User: The target is a coil-containing protein from Mesotoga: MIIVSKEELLAFKKLDLLYQMNLLQEQSVRLERKYDCSLEEFRSLVTDSDENYEMWDDLIEWEACNSALLEVRSMLERINAEDIEVR

The starting binder is a nanobody: EVQLVESGGGLVQPGGSLTLSCAASGFTFSNYAMAWYRQAPGKKRELVAGVLDSGLLKYMDSVKGRFTISRDNAKNSVYLQMNSLRAEDTAVYYCAARTARSYGIIIEYWGQGTLVTVSS

Folding the sequences together gives this model.
Amino acid sequence: MIIVSKEELLAFKKLDLLYQMNLLQEQSVRLERKYDCSLEEFRSLVTDSDENYEMWDDLIEWEACNSALLEVRSMLERINAEDIEVR
Amino acid sequence: EVQLVESGGGLVQPGGSLTLSCAASGFTFSNYAMAWYRQAPGKKRELVAGVLDSGLLKYMDSVKGRFTISRDNAKNSVYLQMNSLRAEDTAVYYCAARTARSYGIIIEYWGQGTLVTVSS
């Protein structure tokens, strides 16, 4: 049996979220480099140009990445606002 | 269990119209990009139209102005209104759902297809 404090659990959650954020940011950068544009520009590029499976798939991936980043940042802000100190 | 069930296919004359429907279950529909694909005998499957969870639309060039994709998140359904049908639109039409999970993993589901035949 492993016993951990509330403070340790929150610290683990925060580290997990920071790790997720880093991975998502790296994925976003990879897509920006692949297409040499922002997500906003890519949306227009996909809708305005000849479609292939790769661009449609990458748009789905990029949109999901962007949404996940927003969610992770929101969770980190809530954890930081409710920090509990161990004395 | 995840299910995508297409309906509305059939035989129609050139210039006619059909509405395809796809009813979804077993997943959080509003989080998925929805699309219609089609495959004619001996040809590669092609993306006909797509709609993101955000509402962003994509159509293949040959169907622009004739086909309209729409989604109804309250009914977990996606539709393809097909107008001004041509013989080259004859194919099995497939409903597909796609999303990315955390860490960039892509999840996709496919329906069994509905046949659309356009002939004189």
């Amino acid at each position: 049996m492993i016993i951990v404090s509330k403070e340790e659990l929150l610290a683990f959650k925060k580290l997990d979220l920071l790790y997720q954020m880093n991975l998502l940011q790296e994925q976003s950068v990879r897509l920006e480099r692949k297409y040499d544009c922002s997500l906003e520009e890519f949306r227009s590029l996909v809708t305005d140009s000849d479609e292939n499976y790769e661009m449609w798939d990458d748009l789905i991936e990029w949109e999901a990445c962007n949404s996940a980043l927003l969610e992770v940042r929101s969770m980190l802000e809530r954890i930081n606002a409710e920090d509990i100190e161990v004395r | 269990e995840v299910q995508l069930v297409e309906s509305g296919g059939g035989l129609v004359q050139p210039g006619g119209s059909l509405t395809l429907s796809c009813a979804a279950s077993g997943f959080t529909f509003s989080n998925y990009a929805m699309a219609w694909y089609r495959q004619a005998p001996g040809k590669k499957r092609e993306l006909v139209a797509g709609v993101l969870d955000s509402g962003l639309l994509k159509y293949m060039d040959s169907v622009k102005g004739r086909f309209t994709i729409s989604r109804d998140n309250a009914k977990n359904s996606v539709y393809l209104q097909m107008n001004s049908l041509r013989a080259e639109d004859t194919a099995v039409y497939y409903c597909a759902a796609r999303t990315a999970r955390s860490y960039g993993i892509i999840i996709e589901y496919w329906g069994q297809g509905t046949l659309v035949t356009v002939s004189s």

Where do they meet?

Model: All structures and binding effects here are computed predictions, not measurements. Numbering runs sequentially along each chain, without an antibody scheme. The site is mostly helical. CDR2 lies against target R43, V46, T47, W56 and L59, CDR1 against I60, and the framework against Y53 and W56. CDR3 reaches from target D57 and E61 to Q20 and L23. Each candidate is compared with the template, the best design so far.

User: What does K58->N/R98->I do?

Model: K58 hydrogen-bonds to the backbone of target V46 and S49 and rests against V46 and W56. R98 forms a salt bridge with target D57 and contacts I60. The modelled interface deteriorates sharply. No reliable pose emerges, plausibly because two polar anchors go at once.

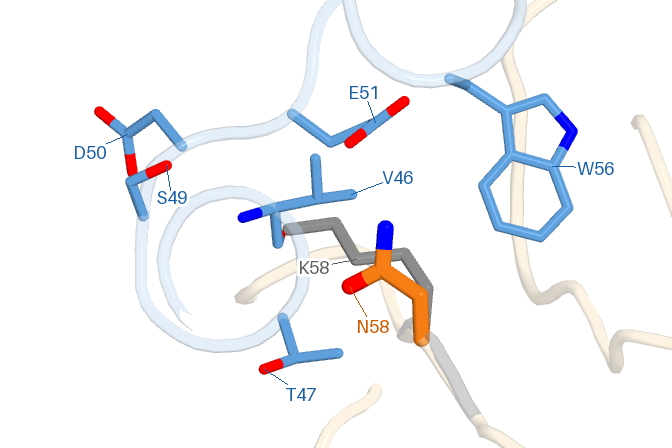
K58->N overlaid on the template's pose, with the old side chain gray, the new one orange and target residues, including V46, S49 and W56, blue. Here and below, any dashes link polar atoms that lie close in one sampled model; the text follows the consensus of the predictions, so the two can differ.

User: And L56->Y/A100->F?

Model: L56 lies against target R43 and T47, while A100 grazes target I60, E61 and A64. This pair is expected to hurt. The binder's placement becomes uncertain, perhaps because one or both rings are too bulky.

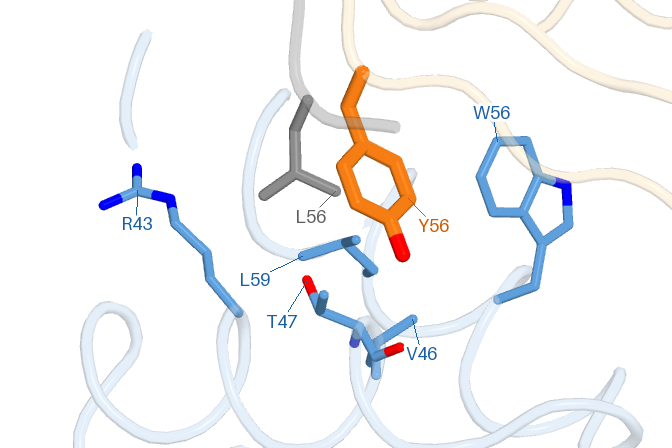
L56->Y beside target R43, T47 and L59.

User: What about G50->N/G104->D?

Model: G50 just reaches target W56, and G104 skims target Q27 and E61. The candidate comes out far behind in the prediction, without a dependable pose. Asparagine may crowd the tryptophan, and aspartate may repel the glutamate.

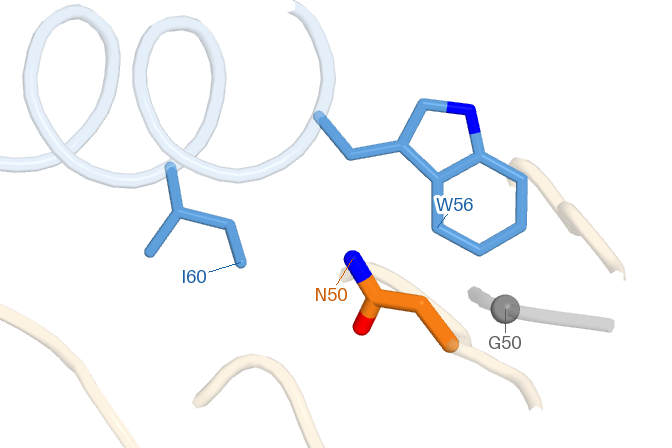
G50->N with target W56 and I60.

User: How does T99->P/Y103->N fare?

Model: T99 brushes target I60, and Y103 rests on target Q20 and L23. Binding is predicted to weaken. The geometry is unresolved, but proline could distort CDR3, and asparagine offers less surface than tyrosine.

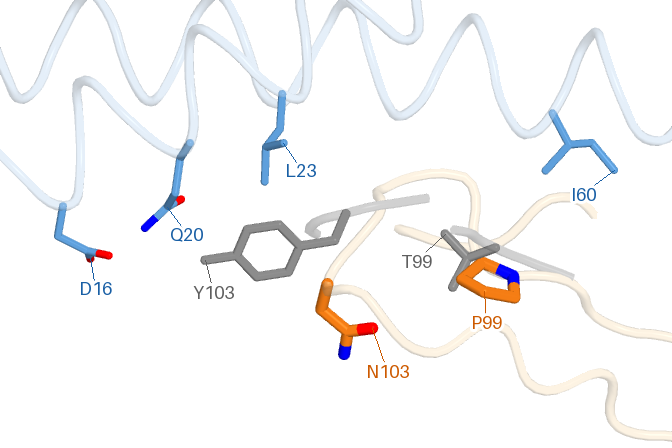
T99->P/Y103->N overlaid on the template's pose, near target Q20, L23 and I60.

User: What happens with S102->G/Y103->A?

Model: S102 has no consistent partner, while Y103 contacts target Q20 and L23. The modelled interface improves, making this the template. G102 stays free and A103 only grazes target Q27 and E61, so contacts do not explain the gain. Glycine may let the loop settle more easily.

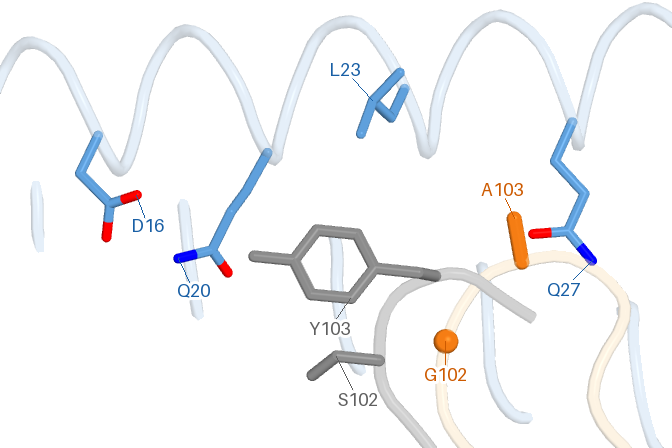
S102->G/Y103->A near target Q20, L23 and Q27.

User: And L52->H/A103->K?

Model: L52 sits against target W56 and L59, and A103 lightly meets target Q27 and E61. These substitutions are expected to hurt badly. No trustworthy pose remains, possibly because polar histidine suits that hydrophobic patch poorly.

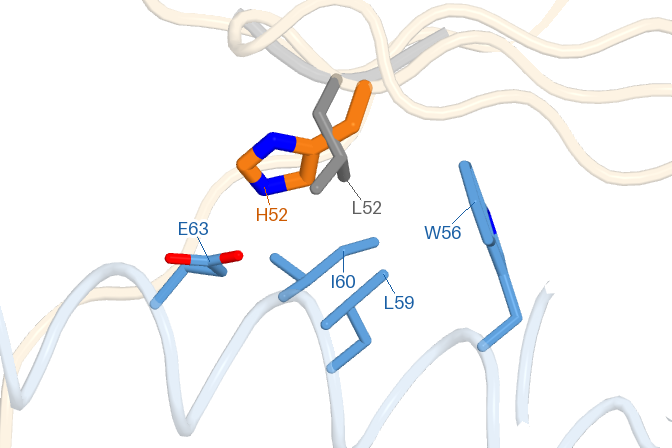
L52->H among target W56, L59, I60 and E63.

User: What comes of L56->I/G104->R?

Model: L56 contacts target R43 and T47, and the G104 backbone now hydrogen-bonds to target E61. The candidate falls behind in the prediction. I56 keeps only target R43, while R104 loses the bond and merely brushes target L23. Either loss could matter.

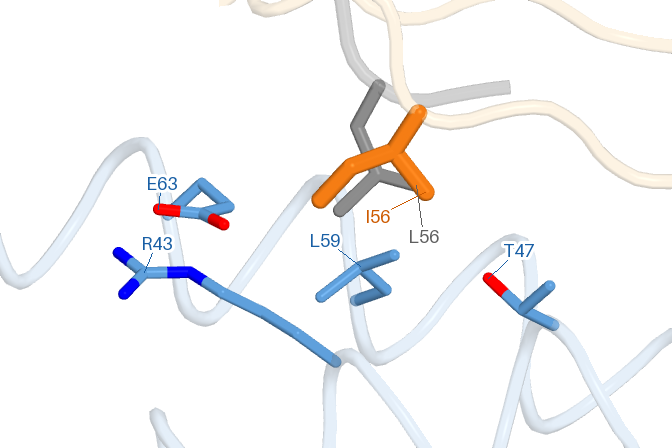
L56->I beside target R43 and T47.

User: How about R98->K/I107->D?

Model: R98 pairs with target D57 and leans on I60, whereas I107 makes no lasting contact. This candidate is predicted to bind more tightly and becomes the template. K98 keeps both interactions, D107 stays unengaged, and binder I106 gains contact with target I60. The loop may fit more closely, though neither substitution can be credited alone.

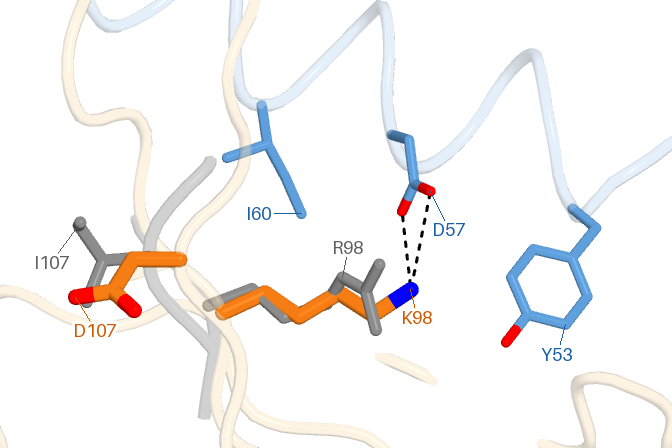
R98->K/I107->D with target Y53, D57 and I60.

User: What does L52->F/L56->V do?

Model: L52 touches target W56, L59 and E63, and L56 touches target R43 and T47. The modelled interface deteriorates greatly, leaving no reliable placement. Both replacements are hydrophobic, so size and shape probably matter too.

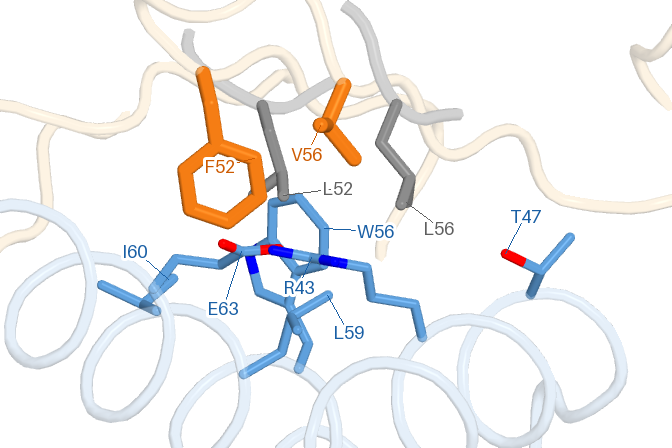
L52->F/L56->V facing target R43, T47, W56 and L59.

User: And R101->S/A103->Y/D107->I?

Model: R101 and D107 lack regular partners, and A103 skims target Q27. The candidate comes out ahead in the prediction and is the new template. Y103 hydrogen-bonds to target Q20 and lies against Q20, L23 and L24. S101 grazes target A64 and A68, and I107 remains free. Binder A100 settles onto target I60 and E61, while binder I106 leaves I60. Tyrosine's ring and hydroxyl plausibly suit its partly hydrophobic patch, but its contribution is not isolated.

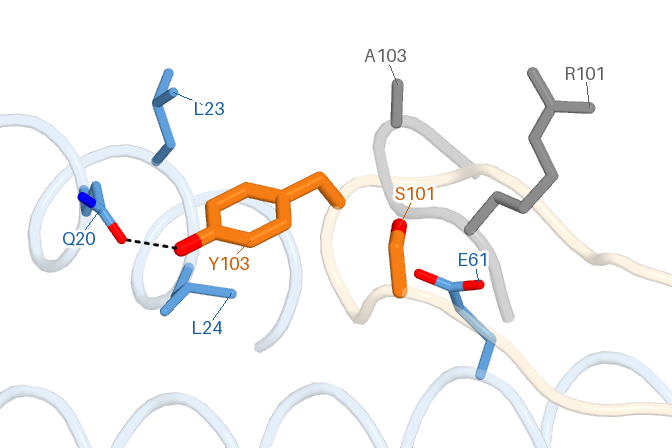
R101->S/A103->Y with target Q20, L23, L24 and E61.

User: What about K98->L/G104->H?

Model: K98 makes the salt bridge to target D57 and contacts I60, while G104 brushes target Q27 and E61. Much weaker binding is predicted, with no clear pose. Leucine cannot pair with aspartate, and histidine may also strain the loop.

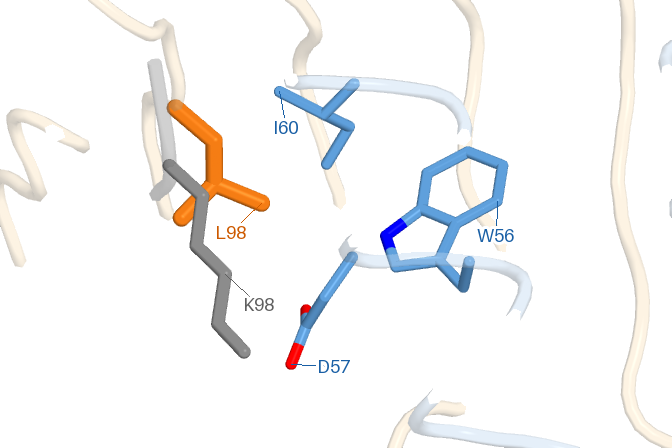
K98->L beside target W56, D57 and I60.

User: How does V51->I/L57->F/G104->N compare?

Model: All three make only faint contact: V51 with target W56, L57 with target T47, and G104 with target Q27 and E61. The combination is expected to hurt. I51 and F57 stay peripheral. N104 gains a hydrogen bond to target R30, but Y103 loses its bond to target Q20 and its packing with L23, apparently a poor trade.

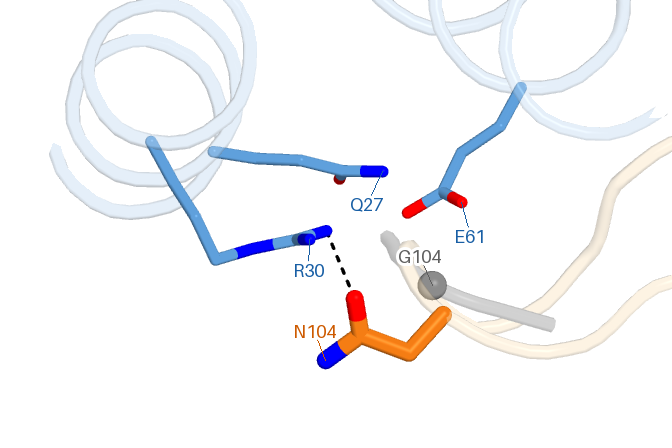
G104->N near target Q27, R30 and E61.

User: And L52->N/Y103->N?

Model: L52 covers target W56 and L59, and Y103 engages target Q20, L23 and L24. The modelled interface deteriorates. N52 hardly reaches its patch, and N103 only skims target Q27. Binder L56 and I106 gain packing while A100 loses some. Small polar side chains probably cover both hydrophobic patches poorly.

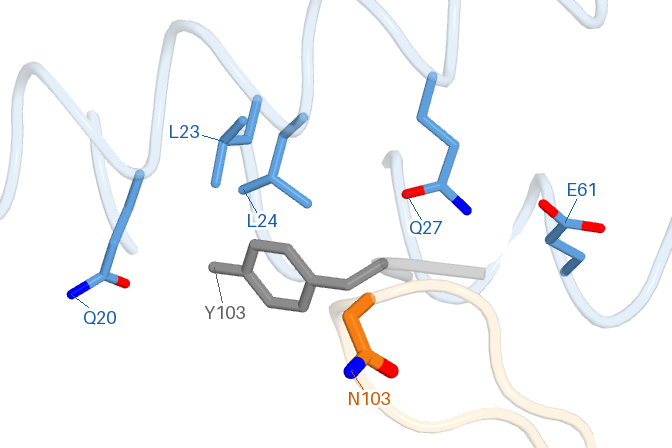
Y103->N with target Q20, L23, L24 and Q27.

User: What happens with K58->L/Y103->N?

Model: K58 bonds to the backbone of target V46 and S49 and contacts W56, while Y103 holds target Q20, L23 and L24. The prediction puts this candidate far behind. L58 lies against target V46, T47 and W56 without those bonds, and N103 disengages. New contacts, including a bond from binder K64 to the target T47 backbone, seem not to compensate.

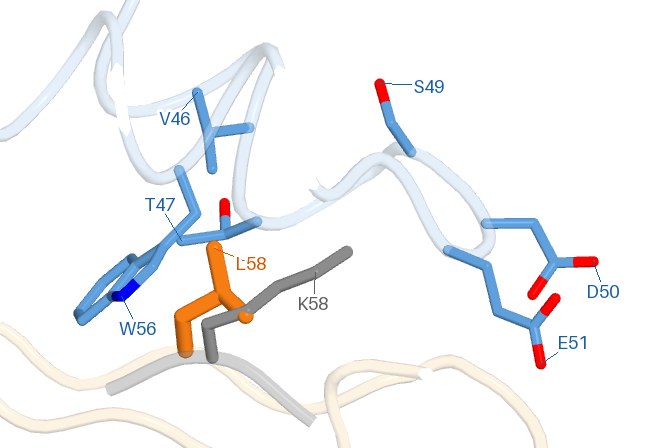
K58->L beside target V46, T47, S49 and W56.

User: How about L57->I/Y103->I?

Model: L57 grazes target T47, and Y103 bonds to target Q20 while covering L23 and L24. Predicted binding is essentially unchanged, so the template stays. I57 remains marginal, while I103 keeps both target leucines and makes a backbone hydrogen bond to target E61. Hydrophobic coverage may matter more here than the ring itself.

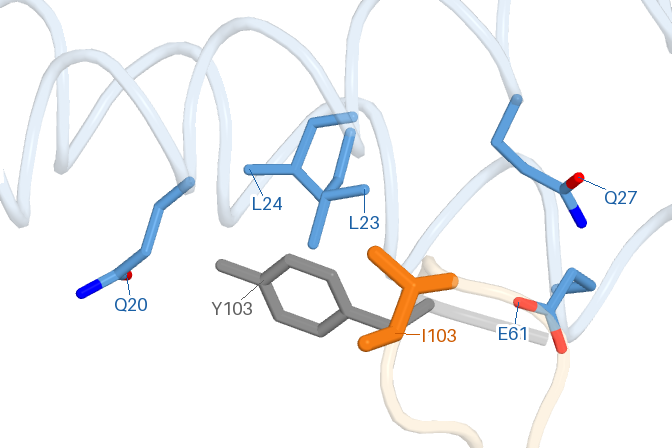
Y103->I among target Q20, L23, L24 and E61.

User: And V51->W/L57->R?

Model: V51 and L57 just reach target W56 and T47, respectively. This candidate is predicted to bind more weakly. The new residues make the same faint contacts, which leaves the decline unexplained.

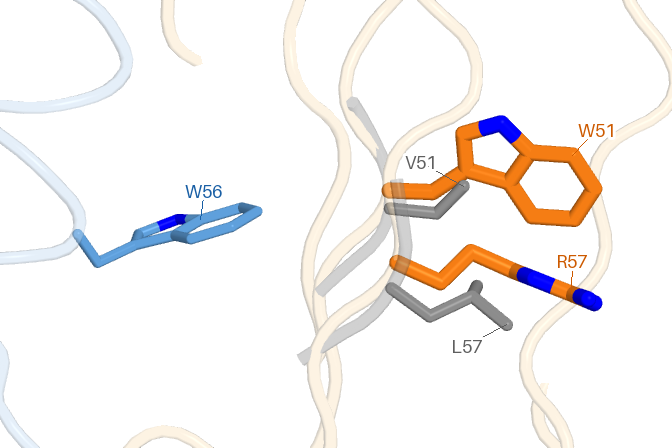
V51->W/L57->R near target W56.

User: What does A100->K/G104->R/I105->K do?

Model: A100 rests on target I60 and E61. G104 and I105 both brush target E61, and G104 also Q27. The set comes out behind in the prediction. K100 gains a salt bridge with target E61 and a hydrogen bond to Q27, but R104 and K105 find no stable partner. Y103 loses its bond to target Q20 and its contact with L24, suggesting a loop shift that outweighs the gains.

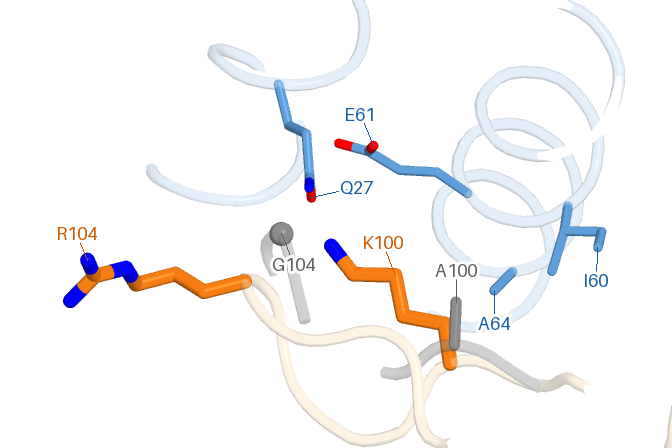
A100->K/G104->R with target Q27, I60, E61 and A64.

User: What about G50->Q/Y103->R?

Model: G50 skims target W56, and Y103 contacts target Q20, L23 and L24. The pair is expected to hurt severely, and no convincing pose forms. Glutamine may lack room, while arginine would bring charge to a leucine patch.

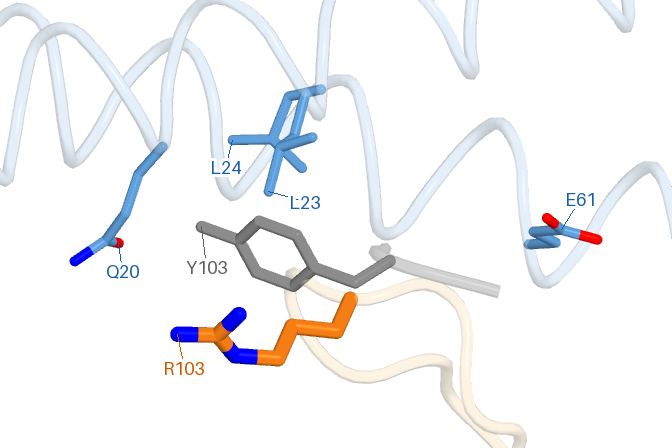
Y103->R near target Q20, L23, L24 and E61.

User: And L52->T/I106->V?

Model: L52 lies on target W56 and L59, and I106 on target D57. The modelled interface deteriorates markedly. T52 keeps both partners, but V106 loses contact. Binder A100 leaves target I60, although binder A35 gains target W56. Two smaller side chains probably fill the interface less well.

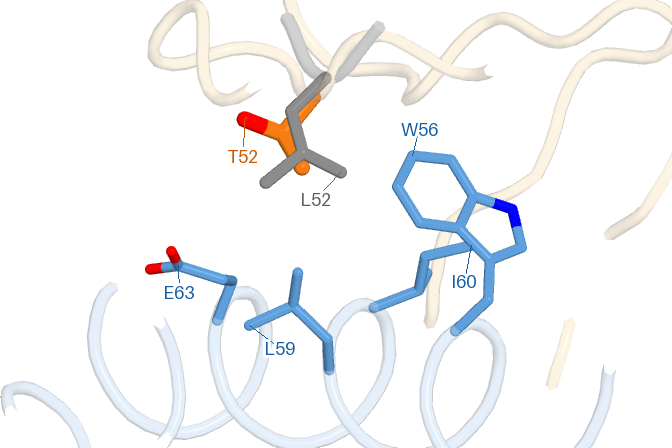
L52->T beside target W56, L59, I60 and E63.

User: Which design leads overall?

Model: The template that emerges from R101->S/A103->Y/D107->I: EVQLVESGGGLVQPGGSLTLSCAASGFTFSNYAMAWYRQAPGKKRELVAGVLDSGLLKYMDSVKGRFTISRDNAKNSVYLQMNSLRAEDTAVYYCAAKTASGYGIIIEYWGQGTLVTVSS

Its net difference from the start is R98->K/R101->S/S102->G, since Y103 and I107 both return. It comes out far ahead of the start in the prediction, with moderate confidence in the modelled interface.

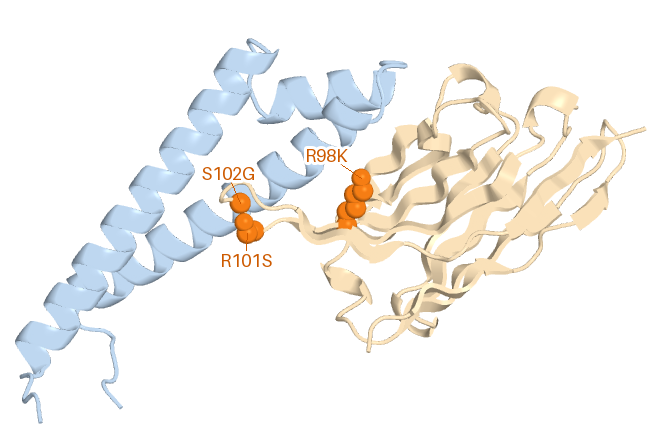
The final complex, with the target pale blue, the binder pale orange and side chains that differ from the start as orange spheres.

User: What does this target want from a binder?

Model: The predictions favor two positive anchors: K58, bonding to the target backbone at V46 and S49, and a basic residue at 98, lysine in the leading design, pairing with target D57. They favor leucine at 52 against target W56 and L59, and at 56 against target R43 and T47. At 103, tyrosine or isoleucine covers target L23 and L24, although alanine is tolerated alongside G102.

Around these, binder A33 and A100 meet target I60, and binder I106 meets target D57. Framework Y37 and R45 contact target Y53, and framework L47 contacts target W56, though no candidate varies them.

Candidates fall behind in the predictions when they put side chains on G50 or G104, neutralize either anchor, replace L52 or L56, or place asparagine or a positive charge at 103. Extra positive charge in CDR3 is no sure gain, even beside target E61. Because every candidate combines substitutions, these preferences for single positions remain inferences.